Nanobody substitutions against a DUF4440 domain-containing protein

A tryptophan on one strand of the target, a DUF4440 domain-containing protein from Actinomycetes, offered its broad ring to the CDR3 loop of a 119-residue nanobody. Every structure described here, and every gain, loss or tie in binding, was computed rather than measured.

Target sequence: MTTDIERLRRSFEQAELNADTGALQTLLADDFRSIGDQGYLLSKAQWIGKFADFAYLSLDSSDVEVCGYEHAAIVRYVQHSRSTWRGQRMAATTRVSQTWVEQAGGWRLAGIQFSTLDPAEVAG

Starting binder: QVQLQESGGGLVQAGGSLRLSCAASGTSISRNNMGWYRQAPGKQREWVAGISREGFTSYADFVKGRFTISRDNAKNTVFLQMNSLKPEDTAVYYCNRIPSPYDLEPGPWGKGTQVTVSS

Modelled complex:
């Protein structure tokens, strides 16, 4: 289970890096929601739709922790991202929490939440 | 609510310089990626420069090398130093937060500040 969930986390990360909206449709639960580092709540459709104007340049994840339950898993990690939005470059360092749930057709990402880290905390 | 007040625009001759300021209230800019945008008459608003909360800067190809974005978190203010100005830089300039990868569109726009560059 822990190995399978880490593989799914990596698949999600690769789907985002490649703007693979087909893979994201499969990985995300129908009722998926995200909470961004500024507190905005996005639906599955909104999360996938952002790739029309947005691209990741790199995603570097560290300190990955998988906590397994019978039909759910919580994944936590620190992520450094570099990205573009309509030509402008951005970088962010966040602590991330993912909630995976086991459904009849397999595991799905039900939620993801981002909290911004100060650079000093990340460097420590 | 977030409110943004742009200032520092004016009329300058080509080759001249201006320093734009953006004073924010209703939020701390230290928690936001911030950017400058501009809109010339009859054109869509376009991104000019950005500065992340971590201090990384980026610039549109048409202004790279001439403009410098900076921030003063203690004054809750973002700046745009514009050097070697060209008539093509004539526009209303706006600041706003840059959407993060995890959130959507920028907040409400301020009134902007007019920059006019004569030849």
């Amino acid at each position: 289970m822990t190995t399978d969930i880490e593989r799914l986390r990596r698949s999600f990360e690769q789907a985002e890096l490649n703007a693979d909206t087909g893979a994201l449709q499969t990985l995300l639960a129908d009722d998926f929601r995200s909470i961004g580092d500024q507190g905005y709540l996005l639906s599955k459709a909104q999360w996938i739709g952002k790739f029309a104007d947005f691209a990741y340049l790199s995603l570097d994840s560290s300190d990955v922790e998988v906590c397994g339950y019978e039909h759910a898993a919580i994944v936590r990690y620190v992520q450094h991202s570099r990205s573009t939005w309509r030509g402008q470059r951005m970088a962010a360092t966040t602590r991330v929490s993912q909630t995976w749930v086991e459904q009849a057709g397999g595991w799905r990402l039900a939620g993801i939440q981002f909290s911004t880290l100060d650079p000093a905390e990340v460097a420590g | 609510q977030v409110q943004l007040q742009e200032s520092g625009g004016g009329l300058v001759q080509a080759g001249g310089s201006l320093r734009l300021s953006c004073a924010a209230s209703g939020t701390s800019i230290s928690r936001n990626n911030m950017g400058w945008y501009r809109q010339a008459p009859g054109k869509q608003r376009e991104w000019v420069a950005g500065i992340s909360r971590e201090g990384f800067t980026s610039y549109a190809d048409f202004v790279k090398g001439r403009f410098t974005i900076s921030r003063d978190n203690a004054k809750n203010t973002v700046f745009l130093q514009m050097n070697s100005l060209k008539p093509e830089d004539t526009a209303v300039y706006y600041c706003n937060r840059i959407p993060s990868p995890y959130d959507l569109e920028p907040g409400p726009w301020g009134k902007g500040t007019q920059v006019t560059v004569s030849s």

Numbering runs sequentially along each chain and follows no antibody convention. In the starting CDR3, Pro99 rested on that tryptophan, target Trp85, and Pro101 lay against target Phe54 and Tyr56. Binder Tyr102 hydrogen-bonded to target Ser81, and binder Asp103 to the target backbone around Gln38. Each design was made from the incumbent, the best binder so far, and compared with it.

Design 1. When it came to Ser58Tyr with Pro101Tyr, predicted binding got worse. Ser58, in CDR2, had hydrogen-bonded to the backbone of target Arg89, while Pro101 had fitted against two aromatic rings. The variant could not be placed reliably, so crowding by either tyrosine remained only a guess.

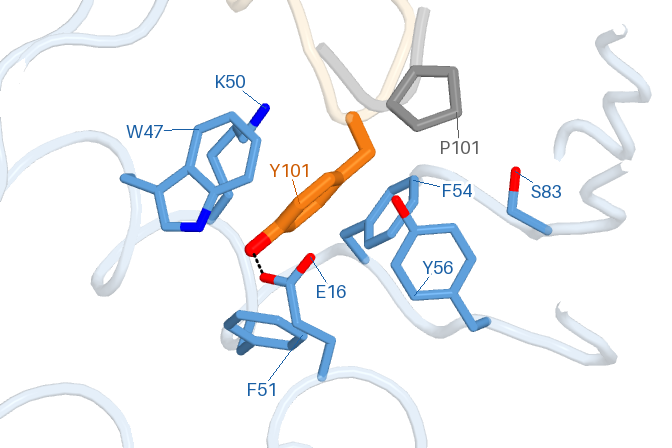
Pro101Tyr near target Lys50, Phe54 and Tyr56, with the old side chain gray, the new one orange and target residues blue. The close-ups each come from a single predicted structure, whose polar contacts are dashed; the text counts only contacts that most of the models share.

Design 2. Carrying Ser100Thr and Leu104Tyr in CDR3, the binder was predicted to attach about as firmly. Position 100 lost its hydrogen bond to target Asp37, and position 104 moved from target Leu42 to Lys50. The pose shifted and binder Ile98 reached target Trp85, so gains may have offset losses. Neither substitution was kept.

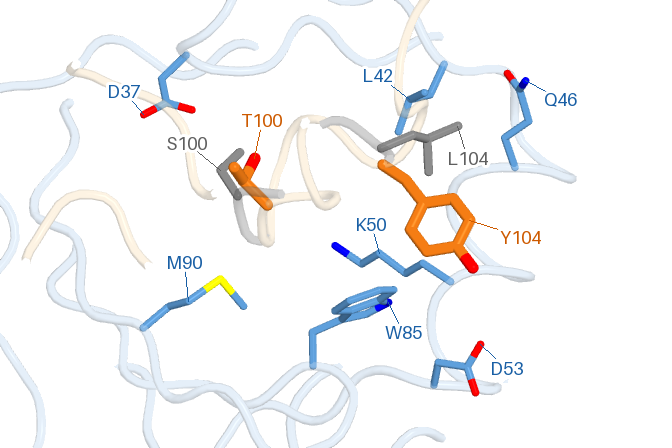
Leu104Tyr and Ser100Thr near target Asp37, Leu42 and Lys50.

Design 3. The CDR2 variant with Glu54Thr and Ser58Ala was weighed against the incumbent, and its predicted binding was far better. Thr54 only grazed target Pro119, where glutamate had packed, and position 58 left target Arg89 for Ala123. In a shifted pose, CDR1 gained contacts with target Tyr40 and Gln38. That repositioning may explain the gain, though neither substitution could be credited alone. This design became the incumbent.

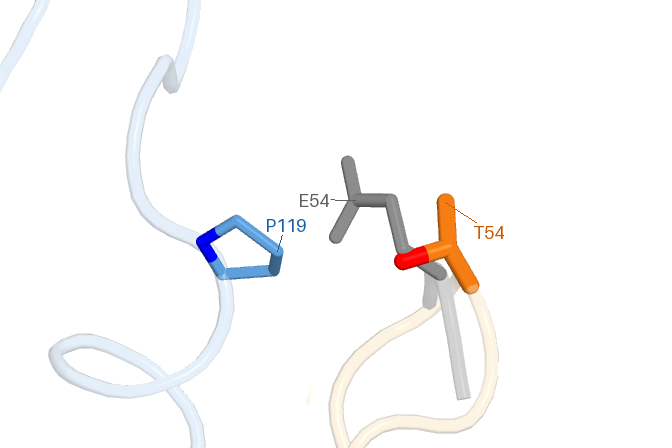
Glu54Thr near target Pro119, with the old binder laid onto the new pose.

Design 4. Against the incumbent, Arg31Asn in CDR1 likely lost on predicted binding. Arginine had lain against target Tyr40, whereas asparagine hydrogen-bonded to the backbone of target Gln38. In this pose, a long side chain across an aromatic ring was perhaps worth more than the new bond. Arg31 stayed.

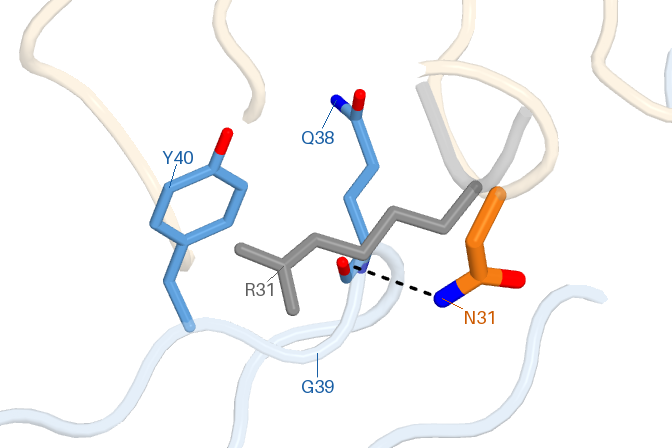
Arg31Asn beside target Gln38, Gly39 and Tyr40.

Design 5. As for Arg53Ile with Thr54Glu, modelled binding got better. Both CDR2 positions had only brushed the target, but now both packed against target Ala91, and the restored Glu54 formed a salt bridge with target Arg82. The pose moved again: binder Arg31 and Asn32 released target Tyr40, while binder Asn33 engaged target Met90 and Ala91. Nonpolar packing beside a charge pair plausibly helped, and both substitutions were carried forward.

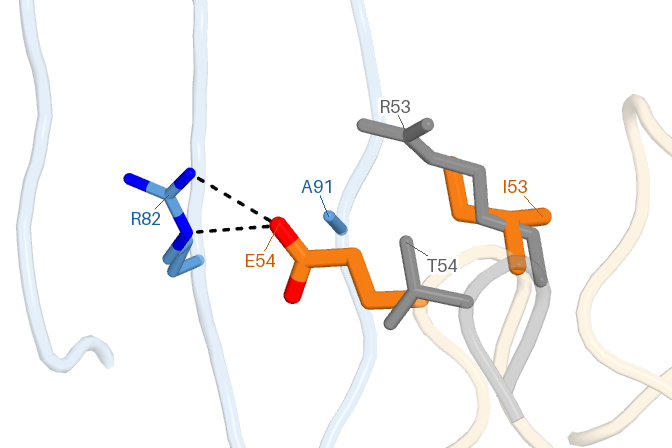
Thr54Glu and Arg53Ile near target Arg82 and Ala91, with the old binder laid onto the new pose.

Design 6. With Arg31Asn on this new background, the binder was expected to attach more firmly. Both side chains packed against target Asp118, so the contacts did not explain the gain. Arginine no longer had target Tyr40 to lose, which may be why the substitution fared differently than in design 4. Asn31 joined the incumbent.

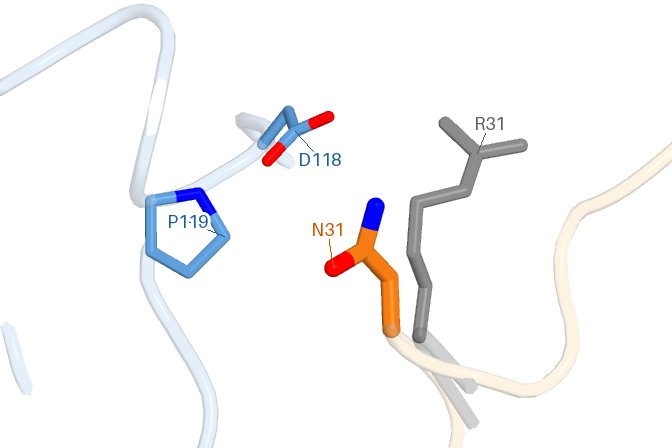
Arg31Asn beside target Asp118 and Pro119.

Design 7. The variant with Pro101Leu and Tyr102Phe was compared with the incumbent, and its computed binding was worse. Leucine kept proline's contacts and added packing against target Lys50. Phenylalanine still met target Ala92, Thr94 and Phe114 but lacked the hydroxyl that had bonded to target Ser81. The pair alone could not show which change was costly.

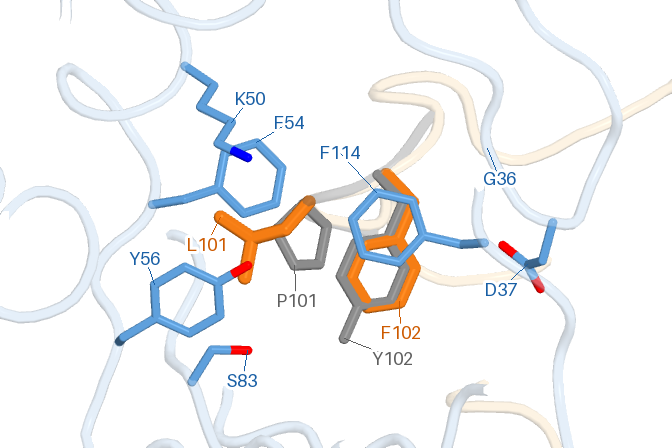
Tyr102Phe and Pro101Leu among target Lys50, Phe54, Tyr56 and Phe114.

Design 8. Against the incumbent, Pro101Leu alone likely lost on modelled binding. The backbone hydrogen bond to target Lys50 survived, as did packing against target Phe54 and Tyr56, and leucine again leaned on Lys50. Since no contact was lost, proline's value may have lain in its ring, which restricts the backbone and can hold a loop in shape.

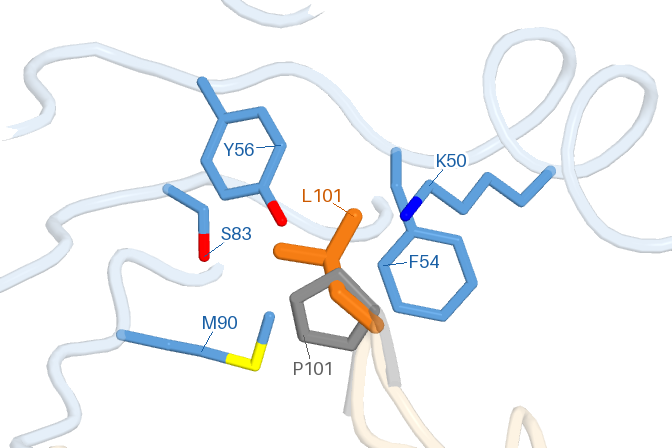
Pro101Leu near target Lys50, Phe54 and Tyr56.

Design 9. When it came to Ser28Thr with Pro101Leu, predicted binding got worse. Position 28, in CDR1, made no lasting target contact in either form. Leu101 packed as before, this time without the backbone hydrogen bond to target Lys50. Given design 8, the leucine was the likelier cause.

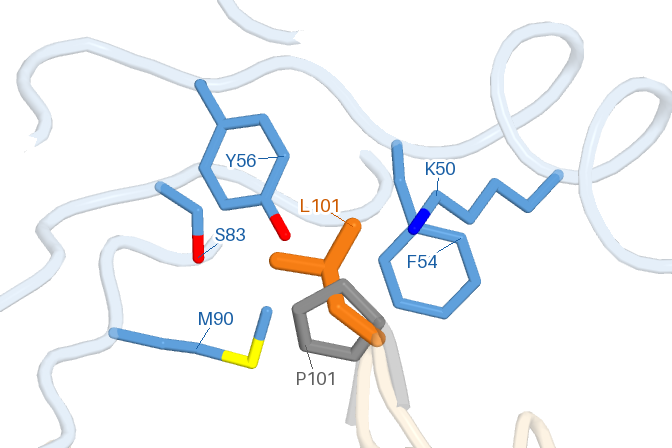
Pro101Leu among target Lys50, Phe54, Tyr56, Ser83 and Met90.

Design 10. Carrying only Ser28Thr, the binder was predicted to hold with about equal firmness. Neither side chain steadily touched the target, so the added methyl group presumably had nothing to act on. The incumbent kept Ser28.

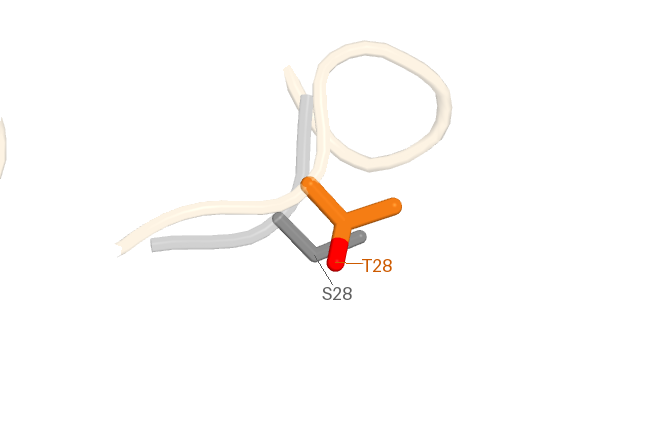
Ser28Thr, with no target residue near enough to draw.

Design 11. The variant combining Ser28Thr and Asn32Tyr was set against the incumbent, and its predicted binding was roughly equivalent. Position 28 stayed uninvolved, while Tyr32 reached target Thr116 where asparagine had lacked a steady partner. The CDR3 backbone also gained hydrogen bonds to target Tyr40 and Gln38. The contacts did not show why these additions brought no benefit, and the incumbent stood.

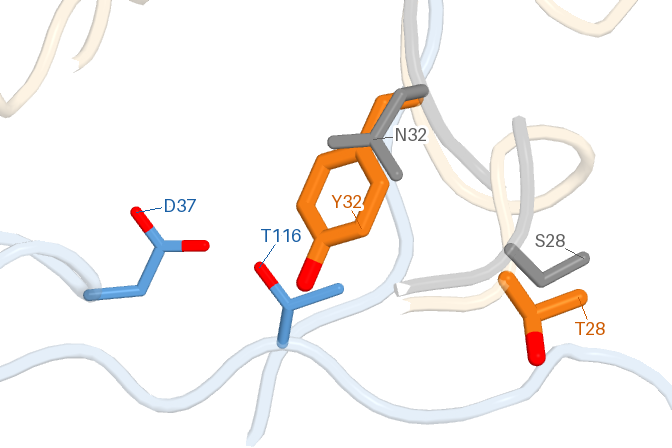
Asn32Tyr and Ser28Thr, shown with target Asp37 and Thr116.

Design 12. Against the incumbent, Ala58Ser with Pro106Leu likely lost on computed binding. Ser58 still packed against target Gln88 but gave up alanine's backbone hydrogen bond to it. In CDR3, Leu106 merely skimmed target Tyr40, where proline had made no stable contact. Either the missing bond or a looser loop could have been responsible.

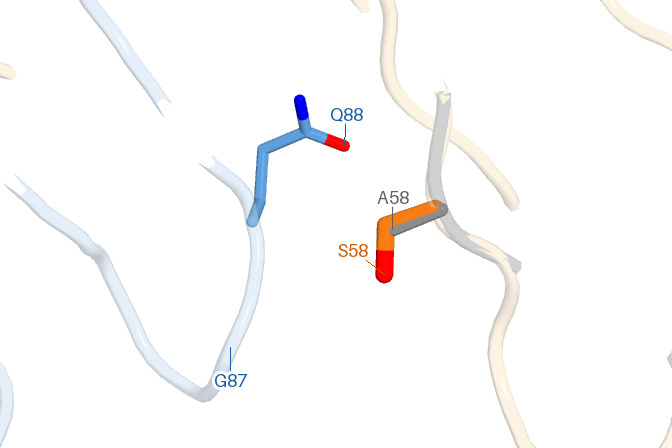
Ala58Ser beside target Gly87 and Gln88.

Design 13. As for Ala58Val with Ser100Asn, predicted binding got far worse. Valine also stayed against target Gln88 without the backbone bond. Asn100 gained a hydrogen bond to target Asp37, which serine had only brushed, but binder Tyr102 lost its bond to target Ser81. The larger side chains may have disturbed a close fit, though their shares could not be separated.

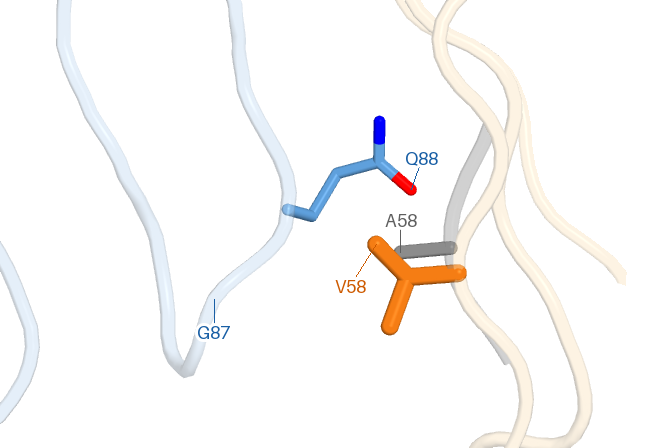
Ala58Val beside target Gly87 and Gln88.

Design 14. Carrying Asn31Arg and Glu105Gly, the binder was expected to attach less firmly. Position 31 left target Asp118, and glycine gave up glutamate's packing against target Tyr40. Binder Asn33 also lost its hold on target Met90 and Ala91. The result agreed with design 6, although a flexible glycine in CDR3 may have added to the cost.

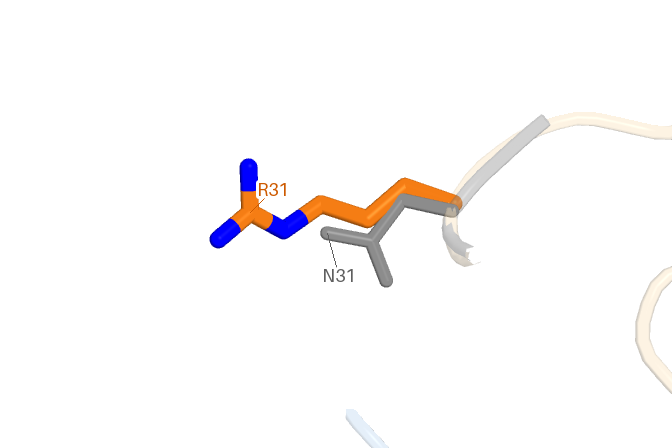
Asn31Arg, with the old binder laid onto the new pose and no target residue near enough to draw.

Design 15. The variant with Asn31Gln and Thr57Ile was weighed against the incumbent, and its modelled binding was about the same. Glutamine only grazed target Asp118 and Pro119, and Ile57, in CDR2, lost threonine's faint contact with target Gln88. Close packing against Asp118 therefore seemed dispensable. Neither substitution was adopted.

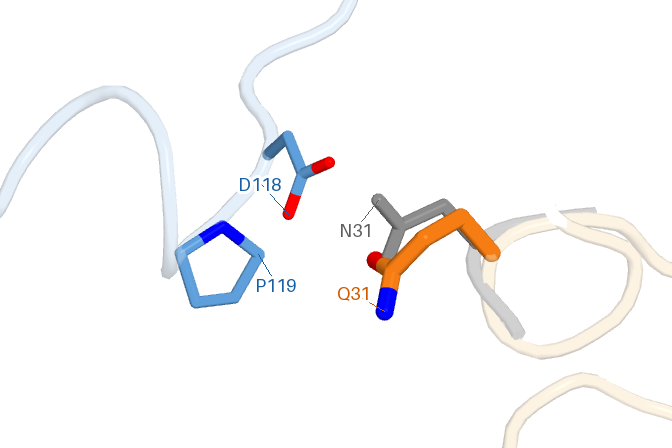
Asn31Gln near target Asp118 and Pro119.

Design 16. Against the incumbent, Ser100Pro with Leu104Pro likely lost on predicted binding. Position 100 remained a marginal contact. Leu104 had spanned target Leu42, Lys50 and Phe54, whereas proline met Tyr40 and Leu42. Binder Pro99 left target Trp85, and binder Pro101 lost target Tyr56 and its bond to target Lys50, suggesting that the added prolines distorted the loop.

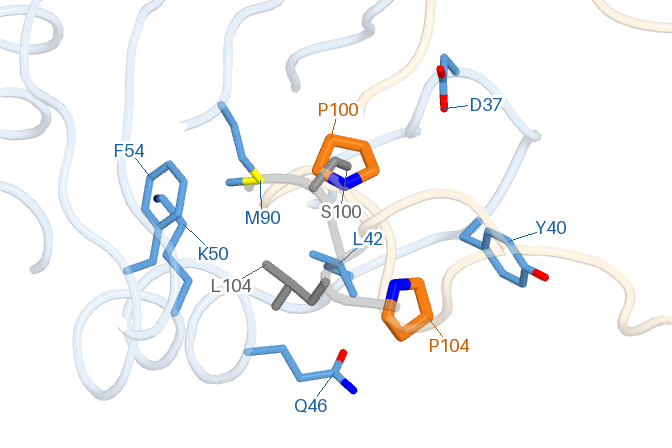
Leu104Pro and Ser100Pro near target Asp37, Tyr40, Leu42, Lys50 and Phe54.

The best binder overall was design 6, which differed from the start by Arg31Asn, Arg53Ile and Ser58Ala. It was predicted to bind far better than the start, through a confidently modelled interface.

Final binder: QVQLQESGGGLVQAGGSLRLSCAASGTSISNNNMGWYRQAPGKQREWVAGISIEGFTAYADFVKGRFTISRDNAKNTVFLQMNSLKPEDTAVYYCNRIPSPYDLEPGPWGKGTQVTVSS

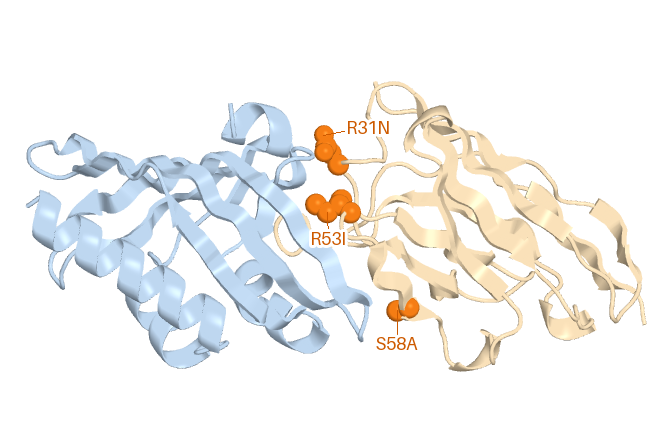
The whole final complex, with the target pale blue, the binder pale orange and the side chains that differ from the start as orange spheres.

Against this target, the predictions favored keeping the original CDR3. Its nonpolar Ile98 and Pro99 covered target Trp85, rigid Pro101 met target Phe54 and Tyr56, and Leu104 lay on target Leu42. Tyr102 supplied both a ring for packing and a hydroxyl for target Ser81, while charged Arg97 and Asp103 bonded to the target loop at Asp37 and Gln38.

In CDR2, they favored hydrophobic Ile53 against target Ala91 together with acidic Glu54 facing target Arg82, and a small alanine at 58 beside target Gln88. In the final pose, a neutral amide suited binder position 31 better than arginine, while substitutions at 28 and 32 offered no clear gain. The predictions argued against replacing Pro101 and, on evidence from paired substitutions only, against enlarging Ala58, removing the Tyr102 hydroxyl, or placing prolines at 100 and 104.